Target, a barstar (barnase inhibitor) domain-containing protein from Chitinophaga, possibly one domain of a longer chain: MRIIIATDTKDDIRKYSNNINHTLTGKQLDLDEEKFKHFWNSDIVERFYKITGKLIDDFETTIIDDDNDIFNLQKVIEKSTFSLLGSNLKNDLLLLISYARDRKSGIVFFF

Starting binder, a nanobody: DVQLQASGGGSVQAGGSLRLSCVASQNVKSFLYVGWYRQVPGSQRERVALIIGDLTDYAGSVEGRFTISRDNAKNSIYLQMNNLKPEDSAVYYCRASSGGSYWGQGTQVTVSS

Predicted structure:
């Protein structure tokens, strides 16, 4: 199961980085196979990498906790073109990112 | 259902060169990204080279010495490794991503001082 978490605090990410058994708290978005394929077939991962040098990975957990990187992720998603099947996914992603930005926390991808 | 077959590993003296090859069972242009990773026993795999879109990128430890390339006509991904050092000794894995992560079986590279 693939999930994305916008954490309640940046310190939560530090704790997770020190102990992978630490449970992250925050807003969670679950991606079923169809939603994950829409995300992965979008240009988000490539564009985000081009701007930030950070790879959202489908093998390893990816942590995005730099405020500028989270801002750029928001902009990449805002400019992305999703199919009609993916329109709710775009809104869900933007709400998730807004949660992290409001808290100046971070986003963790478990893909 | 994608299969990746890695080859080209071997033993070489420090300062030498090797070229790794990875043949995919489907068109390599269909992957979001492709890369080469390496793993020393007891450590996590580390990414050494990446192609994503029209960009290439390298780990700092191999930059200037390794070159990743792709040949879409042969469904192949390559890693040219020059000026090899003993710390480059590892099992090298090719990887492809298209909404699922696909790995080659690995090919051993051993660099003697």

Residues are numbered sequentially along each chain, not by an antibody scheme. The binding effects described here, like the structures, come from computation; none has been measured.

The site on the target is mostly helical. F36, K37, W40, N41, V45, E46, Y49 and K50 lie in helices, R2 lies in a strand, and S42, L55, D57, D58 and F59 lie in loops. It thus combines aromatic and greasy surface with an acidic pair, D57 and D58.

The starting nanobody meets it with three loops. In CDR1, binder L32 and Y33 pack on target W40. In CDR2, binder L50, I52, L55 and D57 gather around target Y49. In CDR3, binder R95 forms a salt bridge with target D57 and D58, S97 hydrogen-bonds to target W40 and D58, and the backbone of G99 hydrogen-bonds to target R2. Each round alters the working design, the best binder so far.

## Round 1: L50F, L55I, R95I

Two edits fall in CDR2, where binder L50 packs on target Y49 and L55, and binder L55 on target Y49 and K50. The third, R95I, replaces the CDR3 arginine paired with target D57 and D58.

The affinity of the triple variant probably sinks below that of the working design, which stays as it was. F50 and I55 keep their predecessors' contacts, but I95 packs on target F59 instead. Nonpolar isoleucine probably leaves the acidic pair without a suitable partner, though the three edits cannot be separated.

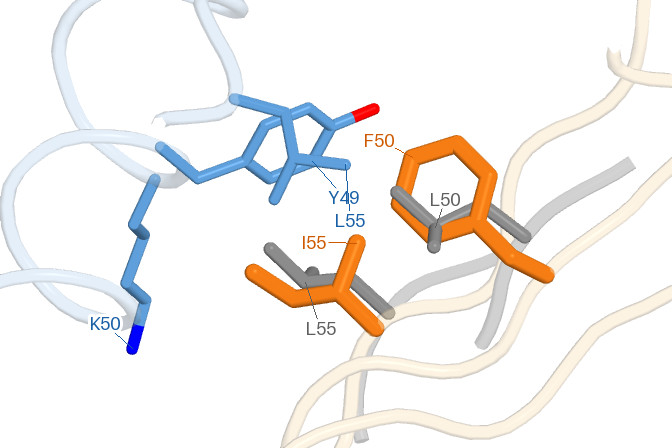
Close-up of L50F and L55I near target Y49, K50 and L55, with old side chains gray, new ones orange and target residues blue. Dashes in these pictures mark polar contacts in a single prediction; the text follows the consensus of the predictions, so the two can differ.

## Round 2: D57T, G99S

Binder D57, in CDR2, hydrogen-bonds to target Y49 and packs on it. Binder G99, in CDR3, holds target R2 through its backbone.

It is the D57T, G99S variant whose binding is assessed here, and that binding is predicted to be weaker than that of the working design. Neither edit is kept. T57 retains the hydrogen bond but not the packing; S99 packs on target K37 and loses R2. Binder Y33 also gives up its hydrogen bonds to the side chains of target D57 and D58. These combined losses may outweigh a few new contacts.

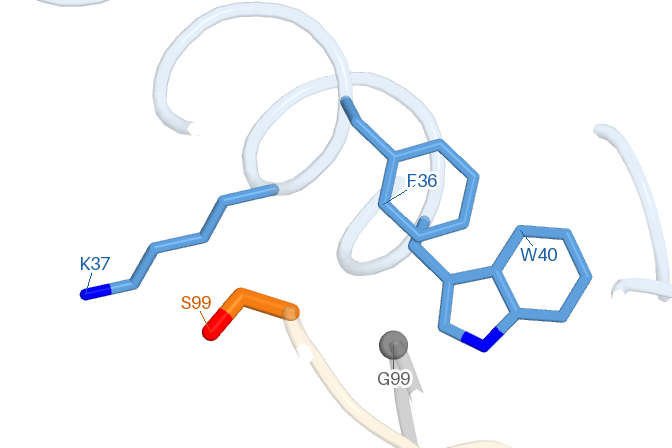
Close-up of G99S near target F36, K37 and W40.

## Round 3: Y33F, L55V, S98N

In CDR1, binder Y33 packs on target W40 and L55 and hydrogen-bonds to target D57 and D58. In CDR2, binder L55 packs on target Y49 and K50. In CDR3, binder S98 only grazes target W40.

Predicted affinity after Y33F, L55V and S98N stands above that of the working design, so all three are carried forward. F33 keeps the packing but has no hydroxyl for the hydrogen bonds. V55 and N98 touch what their predecessors touched. The contacts do not explain the gain, nor which edit brings it.

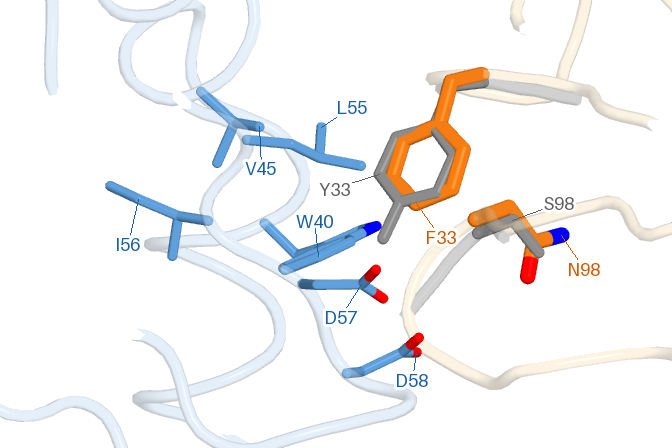
Close-up of Y33F and S98N near target W40, V45, L55, I56, D57 and D58.

## Round 4: D54I, R95Q

Both edits remove a charge. In the working design, binder D54 in CDR2 pairs with target K50, and binder R95 in CDR3 with target D57 and D58.

Where D54I and R95Q are made, this binder's predicted affinity slips, and the working design is unchanged. I54 has only a marginal contact with target E46, while Q95 packs on target F59. The likely reason is that two salt bridges vanish with no polar contact replacing them, but the pair does not show which matters more.

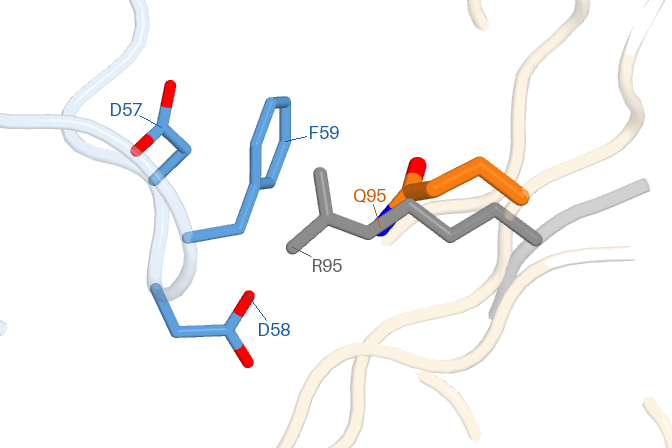
Close-up of R95Q near target D57, D58 and F59.

## Round 5: L32H, D57V

Binder L32, in CDR1, packs on target W40 and V45. Binder D57, in CDR2, hydrogen-bonds to target Y49 and packs on it.

Together, L32H and D57V are predicted to strengthen binding to the target, and both join the working design. H32 packs on target N41, and its side chain hydrogen-bonds to the backbone of S42. V57 keeps the packing on Y49 without the hydrogen bond. The backbones of binder D54 and N98 now hydrogen-bond to target E46 and N41. A polar histidine plausibly suits this polar edge better than leucine, though D57V may contribute too.

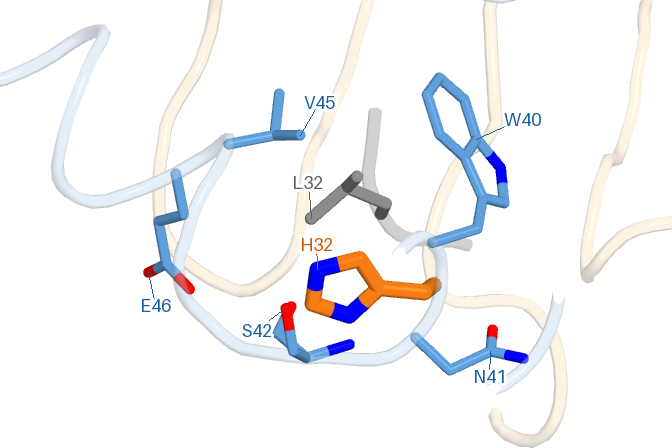
Close-up of L32H near target W40, N41, S42, V45 and E46.

## Round 6: R95T, S97D

Both edits are in CDR3. Binder R95 forms a salt bridge with target D58, and binder S97 hydrogen-bonds to target W40 and D58.

The affinity of the R95T, S97D variant probably sinks far below that of the working design, which keeps R95 and S97. The model cannot place this variant reliably, so it offers no new contacts to read. A plausible cause is charge: the pair removes a positive residue and adds a negative one beside an acidic part of the target.

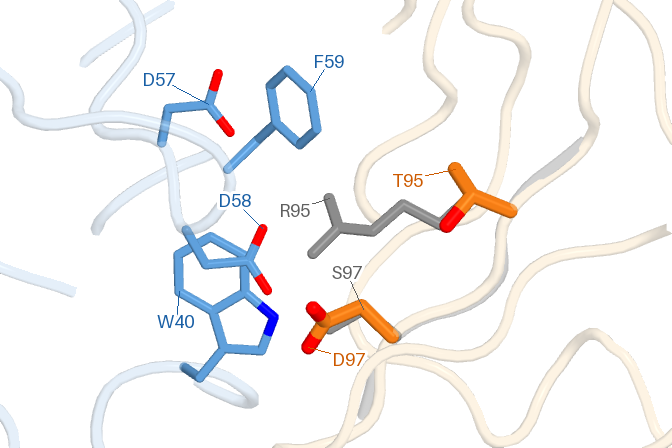
Close-up of R95T and S97D, laid onto the earlier design's pose, near target W40, D57, D58 and F59.

## Round 7: F33W, G99V

Binder F33, in CDR1, packs on target W40. Binder G99, in CDR3, hydrogen-bonds to target R2 through its backbone.

It is the F33W, G99V variant whose binding is assessed here, and that binding is predicted to be far weaker than that of the working design. Both edits are dropped. W33 packs more widely, on target W40, V45 and L55, and its side chain hydrogen-bonds to the backbone of W40. V99 packs on target K37. However, the backbone hydrogen bonds from position 99 to R2 and from binder N98 to target N41 disappear, which may cost more than the added packing returns.

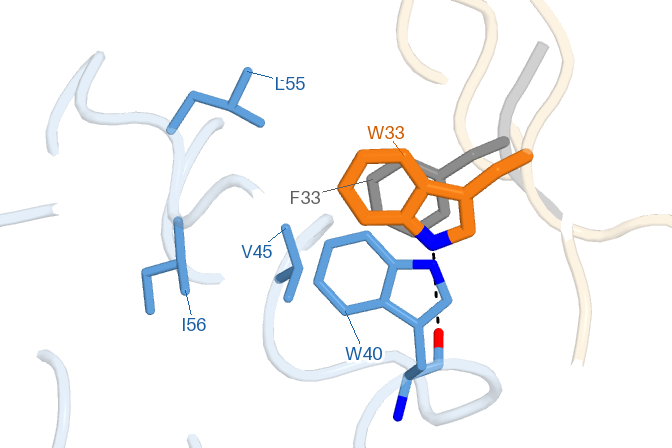
Close-up of F33W near target W40, V45, L55 and I56.

## Round 8: G99D

This edit stands alone. Binder G99 has no side chain, and its backbone hydrogen-bonds to target R2.

Predicted affinity after G99D stands below that of the working design, so the glycine remains. D99 keeps the backbone hydrogen bond and packs on target K37, but its negative charge sits close to target E33. Repulsion between the two acids is the likely penalty.

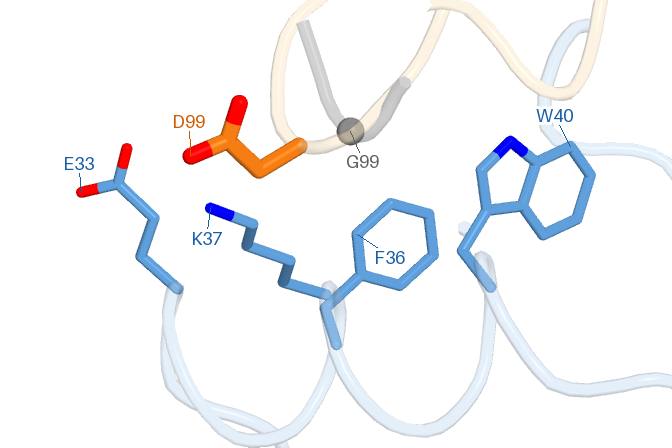
Close-up of G99D near target E33, F36, K37 and W40.

## Round 9: V55I, S97T, N98H

Binder V55, in CDR2, packs on target E46, Y49 and K50. In CDR3, binder S97 hydrogen-bonds to target W40 and D58, and the backbone of N98 to target N41.

Where V55I, S97T and N98H are made, this binder's predicted affinity slips a long way; the working design does not change. I55 and H98 preserve the listed contacts, and binder R95 gains a salt bridge with target D57. T97 packs on W40 but makes neither of serine's hydrogen bonds. That loss may contribute, although the edits are not isolated.

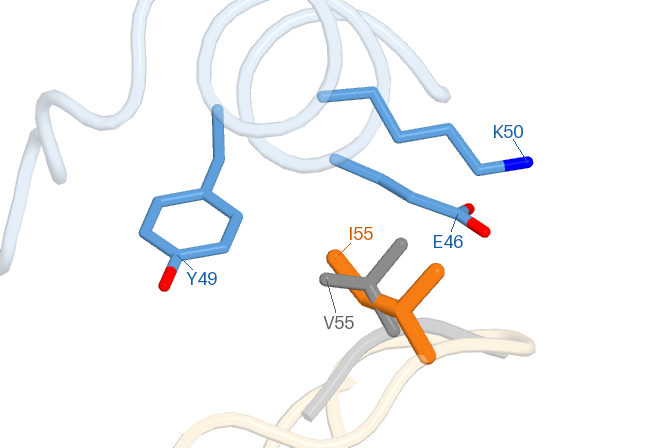
Close-up of V55I near target E46, Y49 and K50.

## Round 10: Y58D

Binder Y58 lies at the end of CDR2 and has no steady contact with the target. The edit swaps a large aromatic side chain for a small charged one.

Y58D is predicted to leave binding to the target essentially unchanged, and the working design keeps Y58. D58 on the binder makes no steady contact either. Even a drastic change of chemistry probably matters little where the side chain does not meet the target.

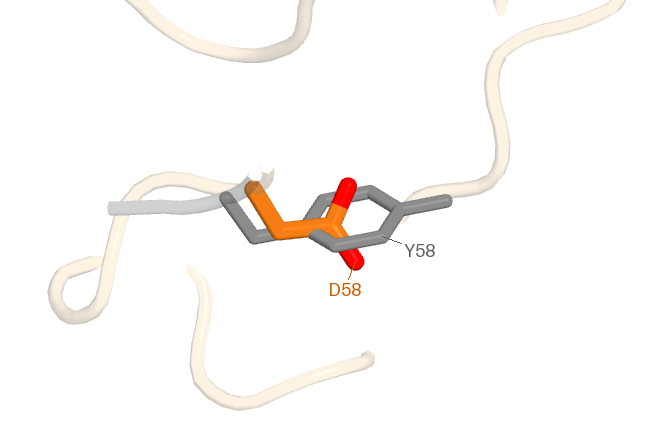
Close-up of Y58D, with no target residue close enough to be drawn.

## Round 11: D54H, S97K, G99H

Binder D54, in CDR2, hydrogen-bonds to target E46 through its backbone, while its negative charge sits near that glutamate. In CDR3, binder S97 hydrogen-bonds to target W40 and D58, and the backbone of G99 to target R2.

The affinity of this triple variant probably sinks far below that of the working design, which is retained. No dependable placement emerges, so the new contacts are unknown. Larger side chains at two small CDR3 positions may be hard to accommodate, but no single edit can be blamed.

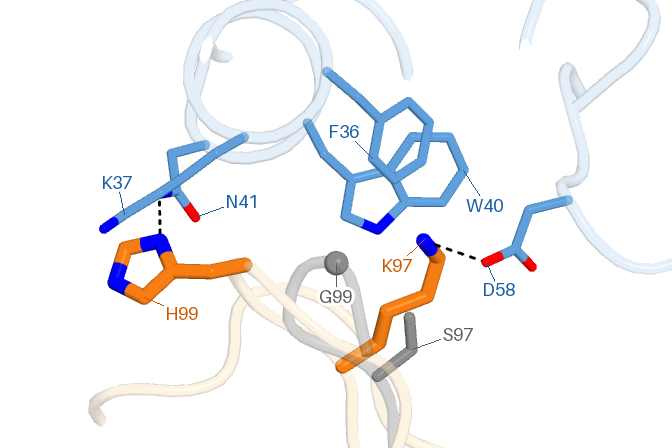
Close-up of S97K and G99H near target F36, K37, W40, N41 and D58.

## Round 12: R95Y

Only CDR3 position 95 changes. Binder R95 forms a salt bridge with target D58.

It is the R95Y variant whose binding is assessed here, and that binding is predicted to be stronger than that of the working design. Y95 is carried forward. It hydrogen-bonds to D58, binder H32 gains a hydrogen bond to target E46, and binder S101 gains one to D58. Binder S97 loses its bond to D58 but keeps the one to W40. Tyrosine probably works because it remains a polar partner for the aspartate while adding an aromatic ring.

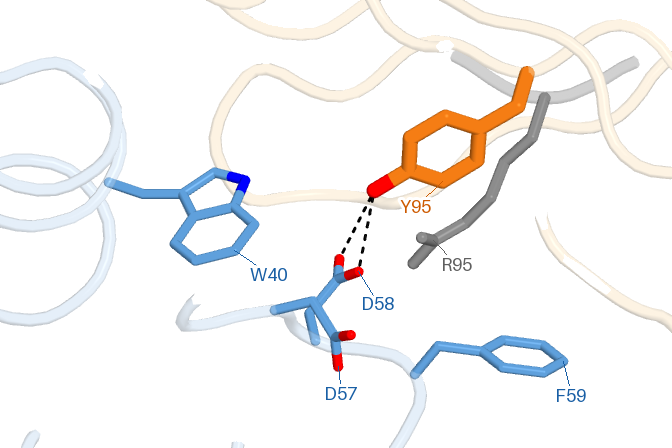
Close-up of R95Y near target W40, D57, D58 and F59.

## Round 13: L50I

Binder L50, in CDR2, now has only a slight contact with target L55. The edit exchanges one greasy side chain for another of equal size but different shape.

Predicted affinity after L50I stands below that of the working design, and leucine stays. I50 packs on target L55, yet binder H32 loses its hydrogen bond to target E46 and binder S101 its bond to target D58. Those polar losses may outweigh the local gain.

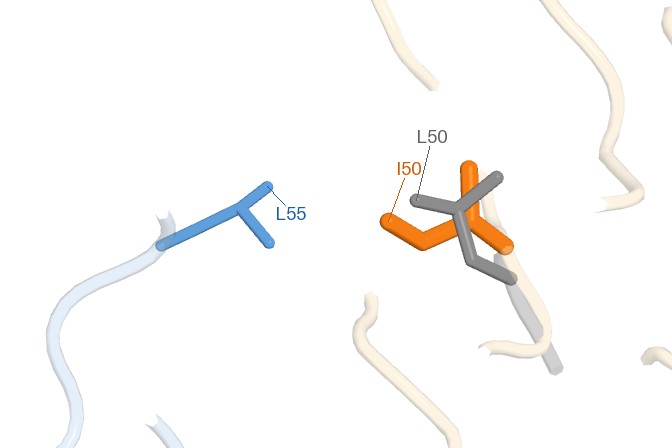
Close-up of L50I near target L55.

## Round 14: V55I, V57D, N98S

In CDR2, binder V55 packs on target E46, Y49 and K50, and V57 on Y49. In CDR3, the backbone of binder N98 hydrogen-bonds to target N41.

Where V55I, V57D and N98S are made, this binder's predicted affinity slips severely, and none is kept. I55 and S98 retain those contacts, and D57 on the binder adds a hydrogen bond to Y49. Elsewhere, binder H32 loses its contacts with target N41, S42 and E46, a plausible source of the drop. The edits remain inseparable.

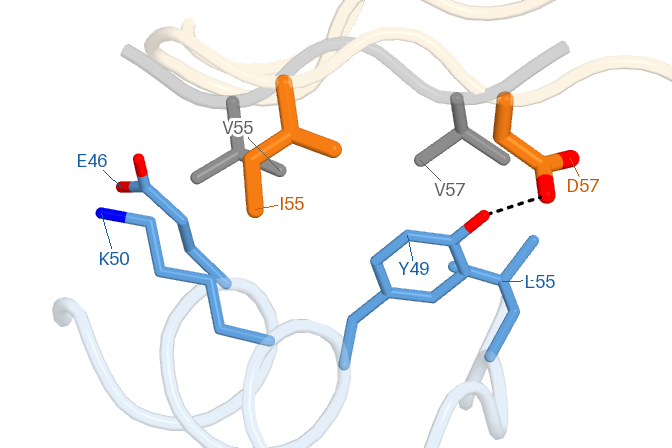
Close-up of V55I and V57D near target E46, Y49, K50 and L55.

## Round 15: N98S, G99F

These neighbors in CDR3 both hydrogen-bond through their backbones: binder N98 to target N41, and G99 to target R2.

Together, N98S and G99F are predicted to weaken binding to the target greatly, so the working design keeps both residues. The variant has no trustworthy modelled position, and its contacts cannot be read. Phenylalanine's bulk in place of glycine is a likely problem, though N98S may share the blame.

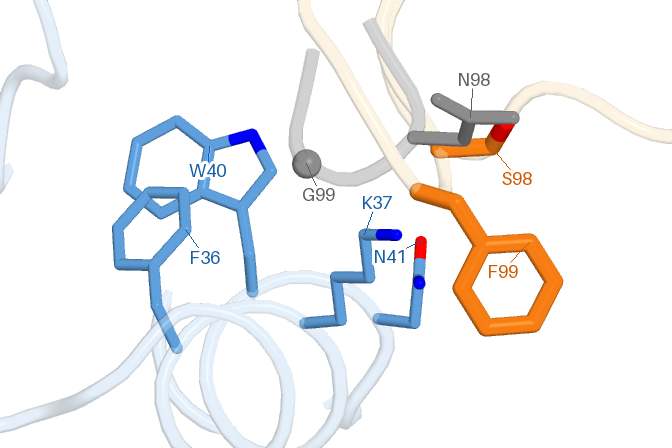
Close-up of N98S and G99F near target F36, K37, W40 and N41.

## Round 16: T56S

Binder T56, in CDR2, makes only marginal contact with target Y49. The edit removes a methyl group and keeps the hydroxyl.

The affinity of the T56S variant probably stays about level with that of the working design, which keeps T56. S56 has the same faint contact, as expected from so small a change at the margin.

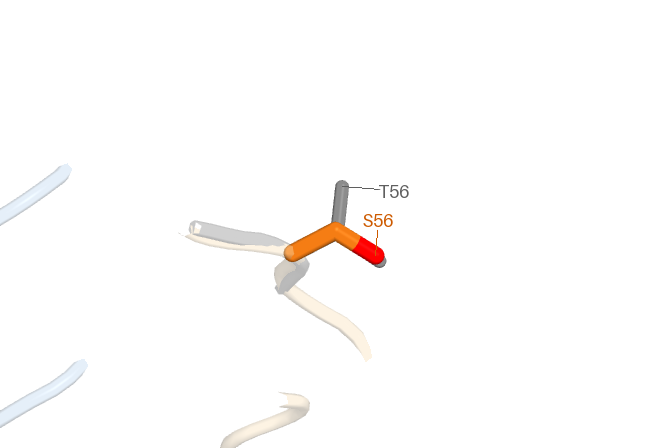
Close-up of T56S, with no target residue close enough to be drawn.

## Round 17: N98G

Here position 98 changes alone. The backbone of binder N98 hydrogen-bonds to target N41, and the edit removes the side chain.

It is the N98G variant whose binding is assessed here, and that binding is predicted to be far weaker than that of the working design. Asparagine stays. G98 keeps the backbone hydrogen bond, and binder S97 even gains one to target D58. The contacts do not explain the loss; glycine's greater flexibility may be involved.

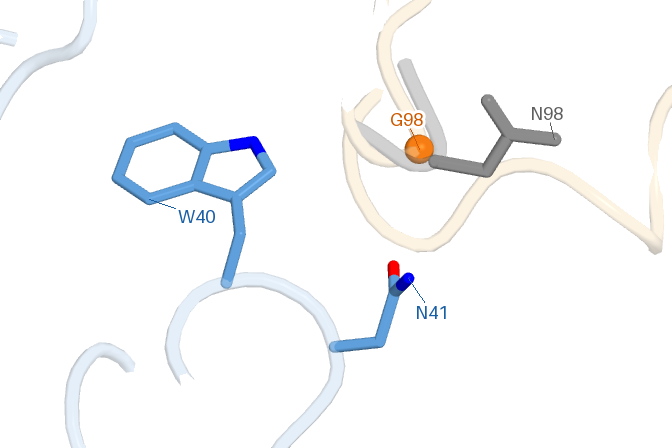
Close-up of N98G near target W40 and N41.

## The finished design

The best design overall is the working design from round 12, carrying L32H, Y33F, L55V, D57V, R95Y and S98N. Its predicted affinity is far above that of the starting nanobody.

Final binder: DVQLQASGGGSVQAGGSLRLSCVASQNVKSFHFVGWYRQVPGSQRERVALIIGDVTVYAGSVEGRFTISRDNAKNSIYLQMNNLKPEDSAVYYCYASNGGSYWGQGTQVTVSS

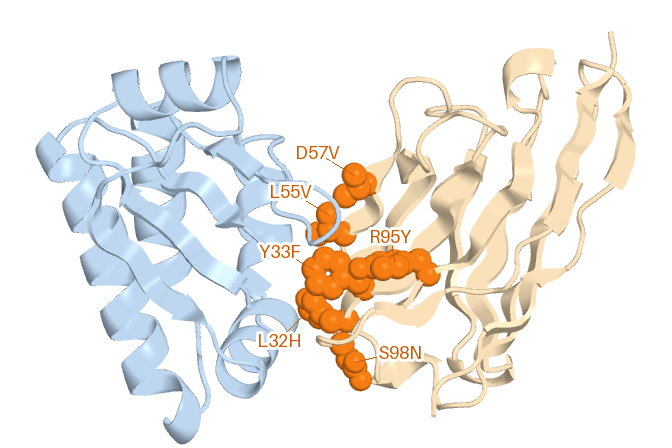
The whole final complex, with the target pale blue, the binder pale orange and the side chains that differ from the start as orange spheres.

## What this target wants from a binder

In CDR1, the predictions favor a polar, hydrogen-bonding histidine at position 32, facing target N41, S42 and E46, and phenylalanine at 33 against target W40. Both arrived with other edits, so their separate shares are uncertain, as is tryptophan's at 33.

In CDR2, they favor compact nonpolar residues: valine at 55 and 57 around target Y49, and leucine at 50. Only the preference for leucine over isoleucine at 50 is tested alone. Aspartate at 54 is best kept, since both variants that replace it fare worse, though always with other changes.

CDR3 is the most exacting. Position 95 needs a polar partner for target D58, and tyrosine is predicted to beat arginine in a direct comparison. Serine at 97 hydrogen-bonds to target W40, and every variant replacing it does far worse, albeit in company. Asparagine at 98 is clearly favored over glycine. Glycine at 99 is best left alone: aspartate is worse by itself, and every combination with a larger residue there also loses.

The predictions therefore advise against adding acids near target E33 or D58, bulk at position 99, or packing that costs hydrogen bonds elsewhere. Positions 56 and 58 tolerate the single changes tried and offer little leverage.